The surface covered by the binder lay across the helices of a four-helix bundle protein from Candidatus Uhrbacteria, and it mixed acidic, basic and nonpolar side chains. The binder was a nanobody of 118 residues.

Target sequence, possibly one domain of the protein: MFVEPYKNLLVWQKANELRRMIFQLTQPLEKNHRRLASQMQAAARSVPQNIAEAYKKGQLGTLIQATKVSGGSLEELLEDLEDCQEDGIIDPEKCAAALKNGRNTKYFIDRYLVGLIKKQASGTWKSRWNPK

Starting nanobody: QVQLVETGGGLVQAGGSLRLSCATSGFTISGAYVGWYRQAPGKERELVASILSGDIKVYADSVKGRFTISRDNAKNTISLEMNSLKPDDTAVYYCNIARYGGPGGNNWGQGTQVTVSS

Structure prediction before any mutation:
């Protein structure tokens, strides 16, 4: 069975788990905090989406930049989660779980970036979709 | 709304030093992924140095040990200290900031020319 290659990336898997968690977590906010809910959901979607789109293109420089954008989206999402926790508008245990997943995803993004940048520096990257 | 202005480029002899600075406005750079890239004529833009989350610094092999990236969150500036410059370092240097929430989400300055003569 064919599985999109980017779905085998740990960084993508962690980002996608977070996306699903944020979708569930923000449902109660849509009535009284609709703008915030929409903002958090968009940020959560963009984290795995930027990686997936750039990975399919097979260009290392594009992938590095897209992964950095995912990291930025994640940082904004973490800030929103911390605000929600401080303001008491999300269940405390669910918010703590989301923060833990978000920080874990940030770790995977950073480790992925370090690896990609090392490959760029050494010239060892070959396009996954560009045969010799 | 987000603006990036590179300064500090110029002409320098091989072995010399330059310090590039990137003034940013329109948002806080704390927590953002920042970096310096360069592009020589006829070549693709390449990463020179980057600061990842948690202040992890990464460098291209060609500049490691000679260049130092830093940021000052209070002044919203990103710097690249370049020492032991070589003719091969000649390029336009670009500051880059990556953060969600703005047009483009991935912001670049207009670049500053660095020319290293022998």
């Amino acid at each position: 069975m064919f599985v999109e290659p980017y779905k085998n990336l740990l960084v993508w898997q962690k980002a996608n788990e977070l996306r699903r968690m944020i979708f569930q977590l923000t449902q109660p906010l849509e009535k009284n905090h609709r703008r915030l809910a929409s903002q958090m959901q968009a940020a959560a979607r963009s984290v795995p989406q930027n990686i997936a789109e750039a990975y399919k293109k097979g260009q290392l420089g594009t992938l590095i930049q897209a992964t950095k954008v995912s990291g930025g989206s994640l940082e904004e999402l973490l800030e929103d989660l911390e605000d929600c926790q401080e303001d008491g508008i999300i269940d405390p245990e669910k918010c703590a779980a989301a923060l833990k997943n978000g920080r874990n995803t940030k770790y995977f993004i950073d480790r992925y970036l370090v690896g990609l940048i090392k490959k760029q520096a050494s010239g060892t990257w070959k396009s996954r979709w560009n045969p010799k | 709304q987000v603006q990036l202005v590179e300064t500090g480029g110029g002409l320098v002899q091989a072995g010399g030093s330059l310090r590039l600075s990137c003034a940013t406005s329109g948002f806080t750079i704390s927590g953002a992924y920042v970096g310096w890239y360069r592009q020589a004529p006829g070549k693709e833009r390449e990463l020179v140095a980057s600061i990842l989350s948690g202040d992890i610094k990464v460098y291209a092999d060609s500049v490691k040990g000679r260049f130092t990236i830093s940021r000052d969150n209070a002044k919203n500036t990103i710097s690249l200290e370049m020492n032991s410059l070589k003719p091969d370092d000649t390029a336009v240097y670009y500051c880059n900031i990556a953060r969600y929430g703005g047009p483009g989400g991935n912001n670049w300055g207009q670049g500053t020319q660095v020319t290293v003569s022998s």

All structures and outcomes here were computed, not measured. Residues are numbered sequentially along each chain, not by an antibody convention. Every replacement was made in the nanobody, on the best design so far, called the reference.

With arginine in place of Tyr100, in CDR3, predicted binding improved greatly. The tyrosine had rested against the target's Ala42, Ala43, Ser46, Ser73 and Glu76, whereas the arginine formed a salt bridge with Glu76. The binder's Leu52 also gained contact with the target's Asp110. A positive charge probably suited this acidic spot better than an aromatic ring. This variant became the reference.

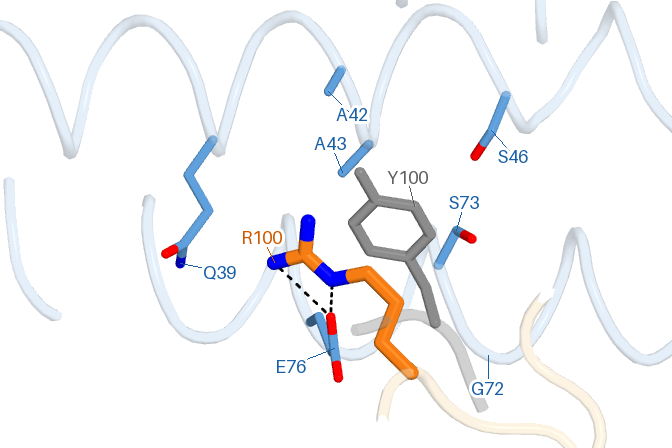
Arginine in place of Tyr100 near the target's Ala43, Ser46, Ser73 and Glu76, with the old side chain gray, the new one orange and target residues blue. Throughout, dashed lines are the polar contacts of just the one model drawn; the text counts only contacts that most of the models share.

For glycine in place of Val58 and proline in place of Arg99, the prediction was much weaker binding, with no reliable placement on the target. Val58, in CDR2, had touched the target's Ile117, and Arg99, in CDR3, had paired with its Glu79. Losing either the nonpolar contact or the charge could have been responsible. The reference stood.

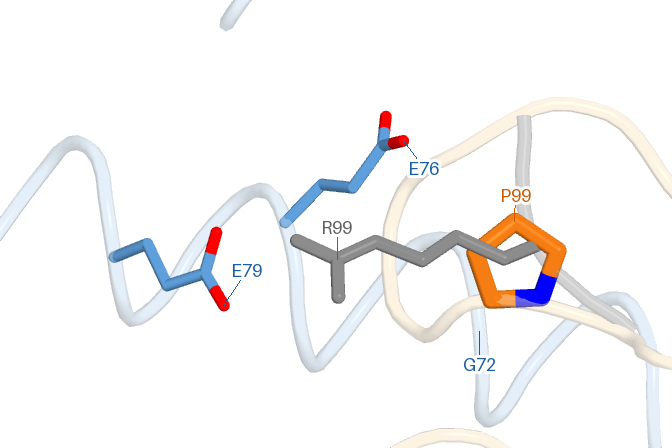
Proline in place of Arg99, overlaid on the earlier pose, with the target's Gly72, Glu76 and Glu79.

Histidine in place of Ser50, with alanine in place of Gly104, likely reduced engagement sharply, and the binding position became uncertain. Ser50, in CDR2, had hydrogen-bonded to the target's Lys68, while Gly104, in CDR3, only grazed Val69. A ring may have been too bulky beside the lysine. Neither replacement was kept.

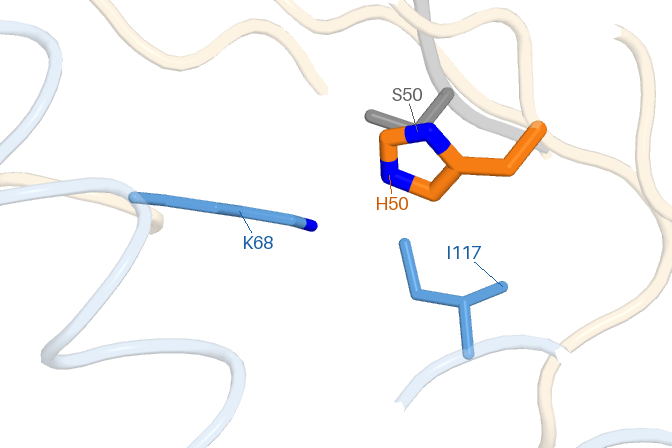
Histidine in place of Ser50, with the target's Lys68 and Ile117.

Tyrosine in place of Gly101 made the modelled binder less sticky. This CDR3 glycine had no consistent contact, and the tyrosine merely brushed the target's Glu76. The contacts did not explain the decline, though the loop may have needed glycine's flexibility. Glycine stayed.

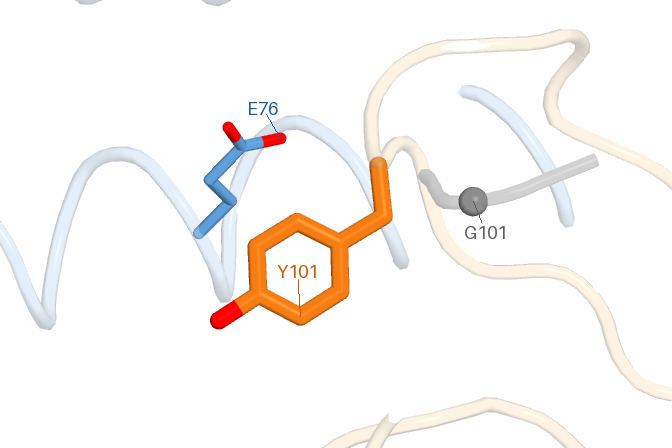
Tyrosine in place of Gly101, with the target's Glu76.

Aspartate in place of Ser50 and tryptophan in place of Ser53 were expected to weaken binding severely, and no dependable complex emerged. These CDR2 serines had hydrogen-bonded to the target's Lys68 and Asp110 respectively, with Ser53 also touching Lys106. Aspartate could in principle pair with lysine, but any such benefit did not rescue the combination, which was dropped.

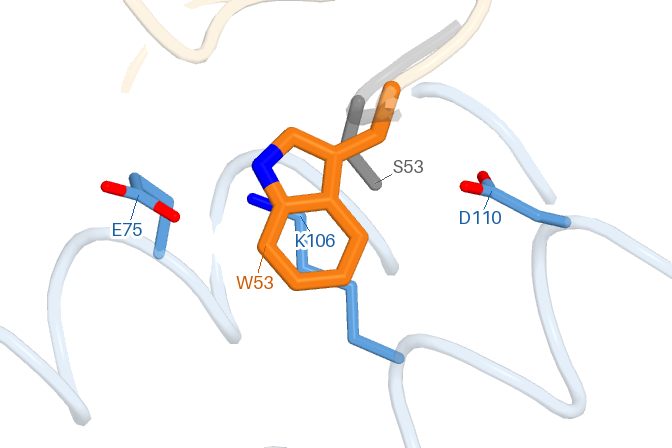
Tryptophan in place of Ser53, with the target's Glu75, Lys106 and Asp110.

The variant with isoleucine in place of Ser53 and valine in place of Ile56 showed far poorer predicted binding, without a settled pose. Both original CDR2 residues had met the target's Asp110, Ser53 by a hydrogen bond and Ile56 by packing. Isoleucine had no hydroxyl to offer the carboxylate, a plausible but unisolated cause. The reference was retained.

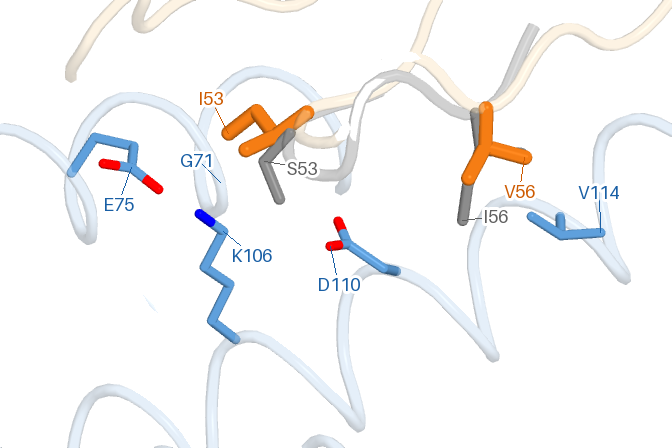
Isoleucine in place of Ser53 and valine in place of Ile56, near the target's Lys106, Asp110 and Val114.

With isoleucine in place of Val58, computed binding was impaired. The longer side chain kept the contact with the target's Ile117 and also reached Val114, so the contacts did not account for the loss. Touching more of this nonpolar patch was apparently not enough, and valine remained.

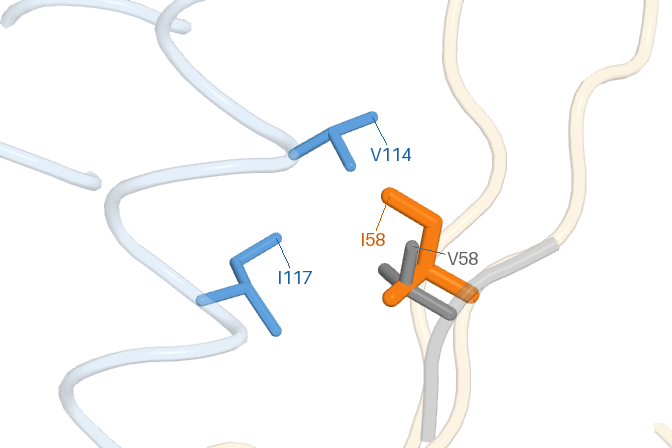
Isoleucine in place of Val58, with the target's Val114 and Ile117.

For serine in place of Ala98 and valine in place of Arg100, the prediction fell far below the reference, and the pose was unresolved. Ala98, in CDR3, had lain against the target's Lys68 and Val69. Valine could not reproduce the salt bridge to Glu76, which probably mattered, although the more polar serine may have contributed. Both were discarded.

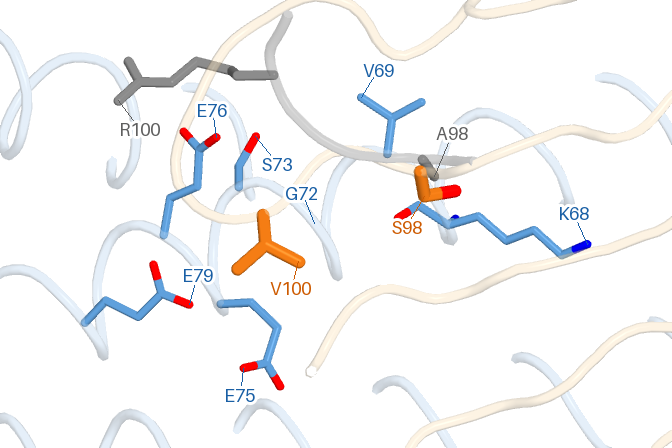
Serine in place of Ala98 and valine in place of Arg100, overlaid on the earlier pose, with the target's Lys68, Val69 and Glu76.

Tryptophan in place of Tyr33, with tyrosine in place of Arg100, likely cost much of the engagement, leaving no trustworthy pose. Tyr33, in CDR1, had packed against the target's Lys68, Gly71, Asp110 and Leu113 and hydrogen-bonded to Asp110. Because restoring Tyr100 undid the earlier gain, the tryptophan could not be judged separately. The reference held.

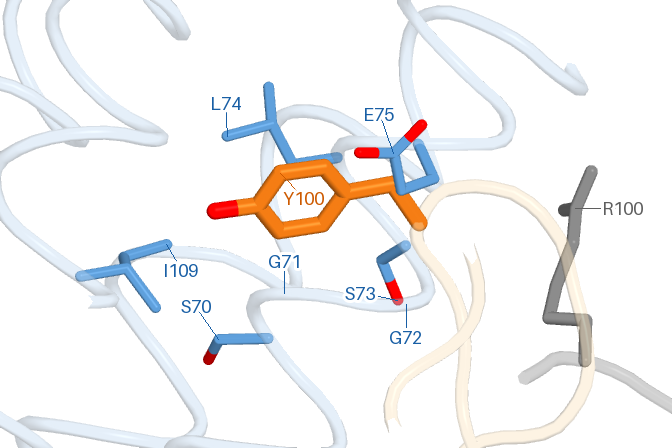
Tyrosine in place of Arg100, overlaid on the earlier pose, with the target's Gly72, Ser73 and Glu75.

Alanine in place of Val58 left the modelled binder far less sticky. Alanine still touched the target's Ile117, but a lone methyl group probably covered it poorly. In the framework, Leu47 gained a backbone hydrogen bond to the target's Gln120 and Tyr37 stopped packing against Gln65, suggesting that the binder had shifted. Valine was kept.

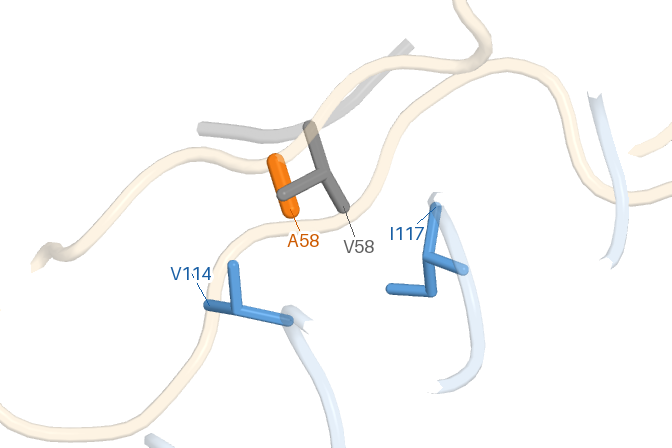
Alanine in place of Val58, with the target's Val114 and Ile117.

Isoleucine in place of Tyr33 and tyrosine in place of Ser53 were expected to weaken binding greatly, and the binder could not be placed with confidence. Both original side chains had hydrogen-bonded to the target's Asp110. Removing one hydroxyl and moving the other onto a large ring may have left that aspartate without partners. The pair was set aside.

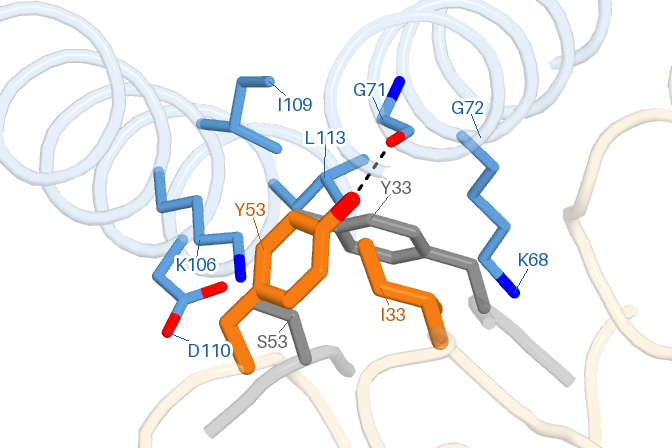
Isoleucine in place of Tyr33 and tyrosine in place of Ser53, with the target's Lys68, Lys106, Asp110 and Leu113.

The variant with asparagine in place of Tyr59 and alanine in place of Gly104 showed poorer predicted binding. Tyr59, in CDR2, had no steady contact, and asparagine only skimmed the target's Ile117, while position 104 lost its faint touch on Val69. New backbone hydrogen bonds elsewhere, to the target's Gln120 and Ser73, did not compensate, and the cause remained unclear. The variant was not kept, but its surviving pose pointed to histidine as the likelier disruption in the earlier Ala104 pairing.

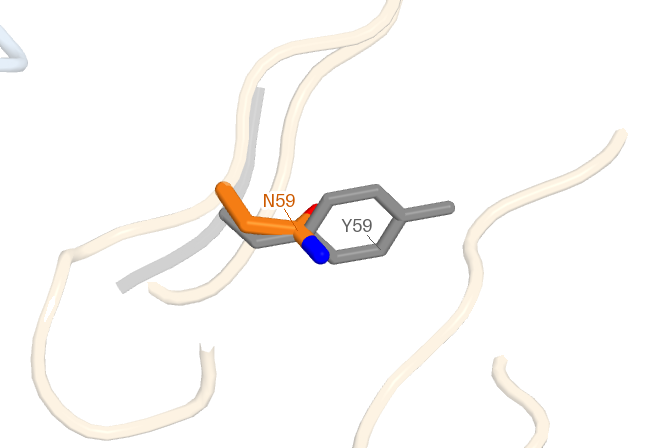
Asparagine in place of Tyr59, with no target residue near enough to be drawn.

With tyrosine in place of Ala32 and threonine in place of Val34, computed binding improved. Neither CDR1 position had made steady contact before. Tyr32 now lay against the target's Gly72, Glu75 and Glu76, while Thr34 stayed out of contact. The ring probably used the open space over the glycine, though its effect was not isolated. The target's Lys106 traded Ser53 for Tyr33 as a packing partner, and Leu52 lost Asp110. Both replacements entered the reference.

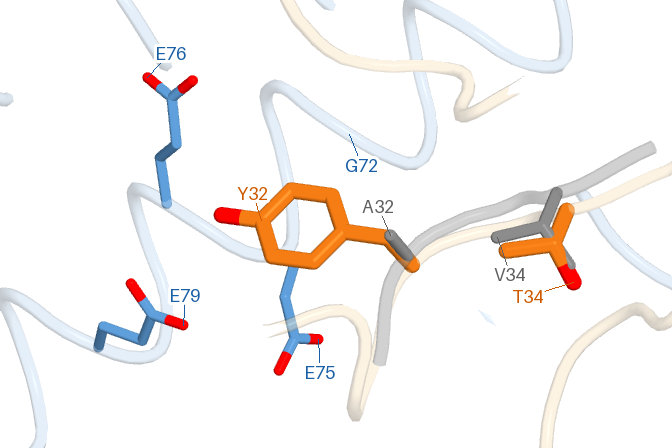
Tyrosine in place of Ala32 and threonine in place of Val34, with the target's Gly72, Glu75, Glu76 and Glu79.

For tyrosine in place of Leu52, the prediction was much weaker binding, with no credible pose. This CDR2 leucine had packed against the target's Leu113. A longer, rigid ring with a polar tip probably did not fit that close nonpolar contact, so leucine stayed.

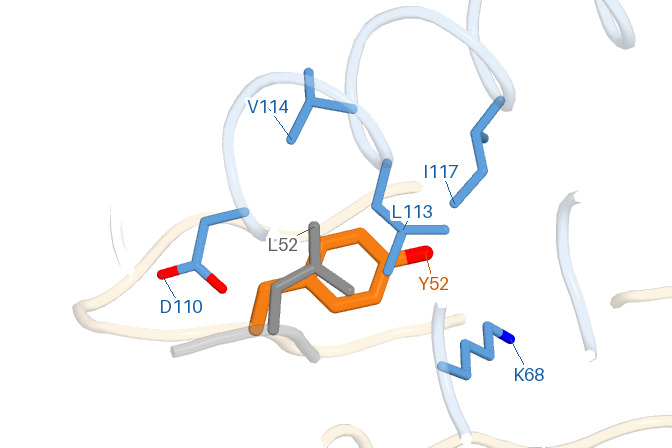
Tyrosine in place of Leu52, with the target's Asp110, Leu113, Val114 and Ile117.

Phenylalanine in place of Tyr32, with tyrosine in place of Ser53, likely diminished engagement greatly. Phenylalanine preserved the packing at position 32. Tyr53 lay against the target's Lys106 and Asp110 and kept a backbone hydrogen bond to Asp110, but the serine's side-chain bond was gone. Tyr33, Ile56 and Arg100 also lost some packing. Suspicion fell mainly on position 53, although the missing hydroxyl at 32 could have mattered. Neither was adopted.

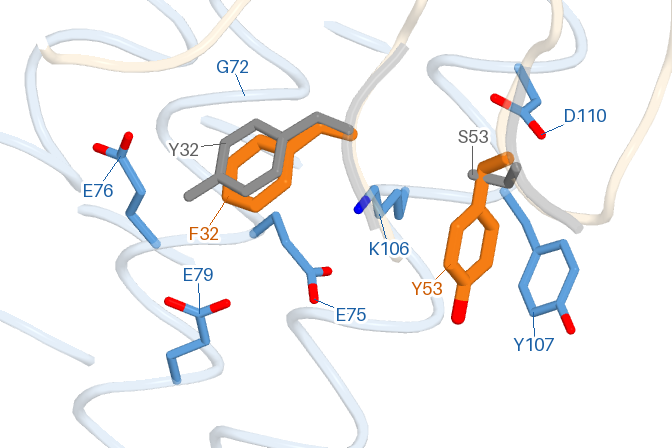
Phenylalanine in place of Tyr32 and tyrosine in place of Ser53, with the target's Glu75, Glu76, Lys106 and Asp110.

Aspartate in place of Ala98 made the modelled binder much less sticky, and its position was indeterminate. Alanine had packed against the target's Lys68. Despite that nearby positive charge, a carboxylate was probably too large or too costly to bury there. Alanine was retained.

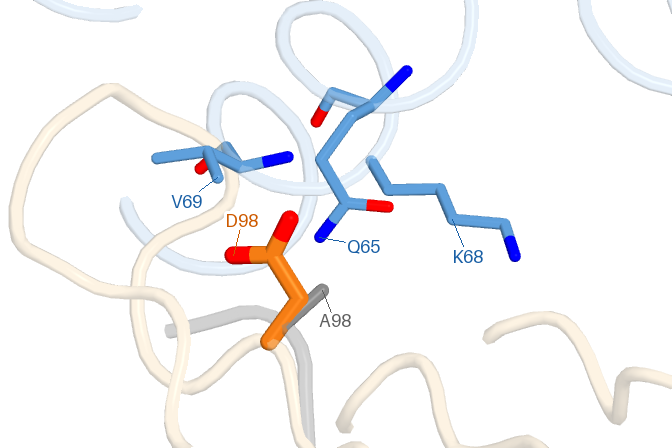
Aspartate in place of Ala98, overlaid on the earlier pose, with the target's Gln65, Lys68 and Val69.

Leucine in place of Val58 and serine in place of Gly105 were expected to improve binding. Leucine reached the target's Val114 as well as Ile117, and Ser105, in CDR3, lightly touched Val69 where glycine had made no steady contact. The target's Asp110 lost Ile56 and its backbone bond with Ser53. Isoleucine had reached the same two nonpolar residues without benefit, so leucine's different branching, the serine or the updated reference may have made the difference. Both replacements were carried forward.

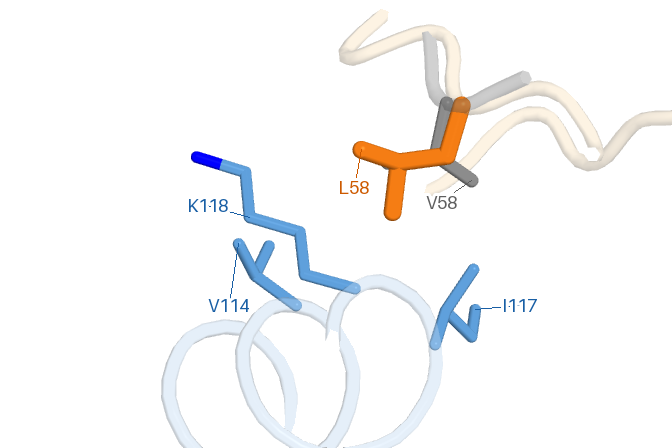
Leucine in place of Val58, with the target's Val114, Ile117 and Lys118.

The variant with tryptophan in place of Tyr32 and lysine in place of Ser50 showed far poorer predicted binding and no convincing pose. In the reference, Tyr32 by now hydrogen-bonded to the target's Glu79, using a hydroxyl that tryptophan lacks. Lysine at 50 would have put a positive charge beside the target's Lys68. Either could have been damaging, and both were rejected.

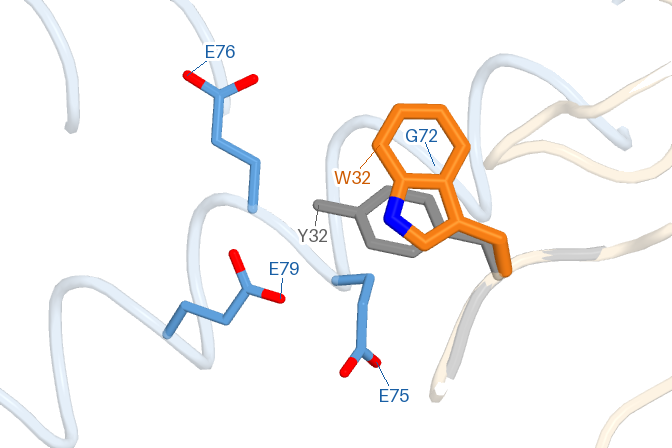
Tryptophan in place of Tyr32, overlaid on the earlier pose, with the target's Gly72, Glu75, Glu76 and Glu79.

The best design overall carried Tyr32, Thr34, Leu58, Arg100 and Ser105. It had a confidently modelled interface and was predicted to bind far better than the start.

Final sequence: QVQLVETGGGLVQAGGSLRLSCATSGFTISGYYTGWYRQAPGKERELVASILSGDIKLYADSVKGRFTISRDNAKNTISLEMNSLKPDDTAVYYCNIARRGGPGSNNWGQGTQVTVSS

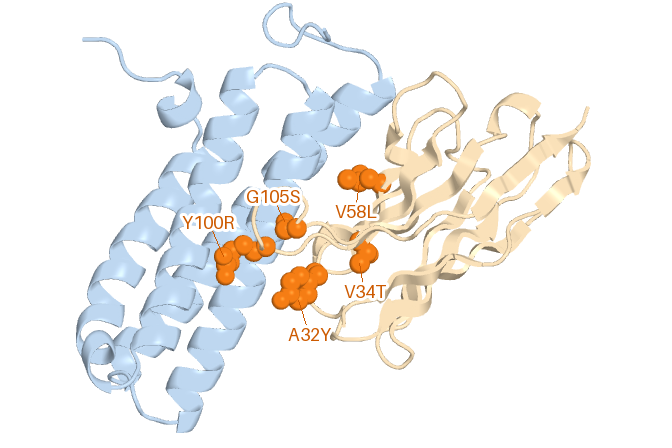
The whole final complex, with the target pale blue, the binder pale orange and side chains that differ from the start as orange spheres.

At the target's acidic patch, the predictions favored arginine at binder position 100 to pair with Glu76, the only gain traced to a single replacement. They also favored the design with Tyr32 over Gly72 and Glu75, its hydroxyl reaching Glu79. In the center, they favored keeping hydrogen-bonding side chains: Tyr33 and Ser53 for the target's Asp110, Ser50 for Lys68, and the untested Tyr37 for Gln65 and Lys68. The nonpolar strip of Leu113, Val114 and Ile117 was best served by medium aliphatic side chains, with leucines at binder positions 52 and 58 beside framework Leu47.

The predictions disfavored tyrosine at 52 or 101, aspartate at 98, and alanine or isoleucine at 58. Every variant that put a larger or charged residue at 50, or a bulky one at 53, or that replaced Tyr33, also fared much worse, though each carried a second replacement. Extra contact alone did not reliably help, and the favored side chains matched both the chemistry of the target and the space available.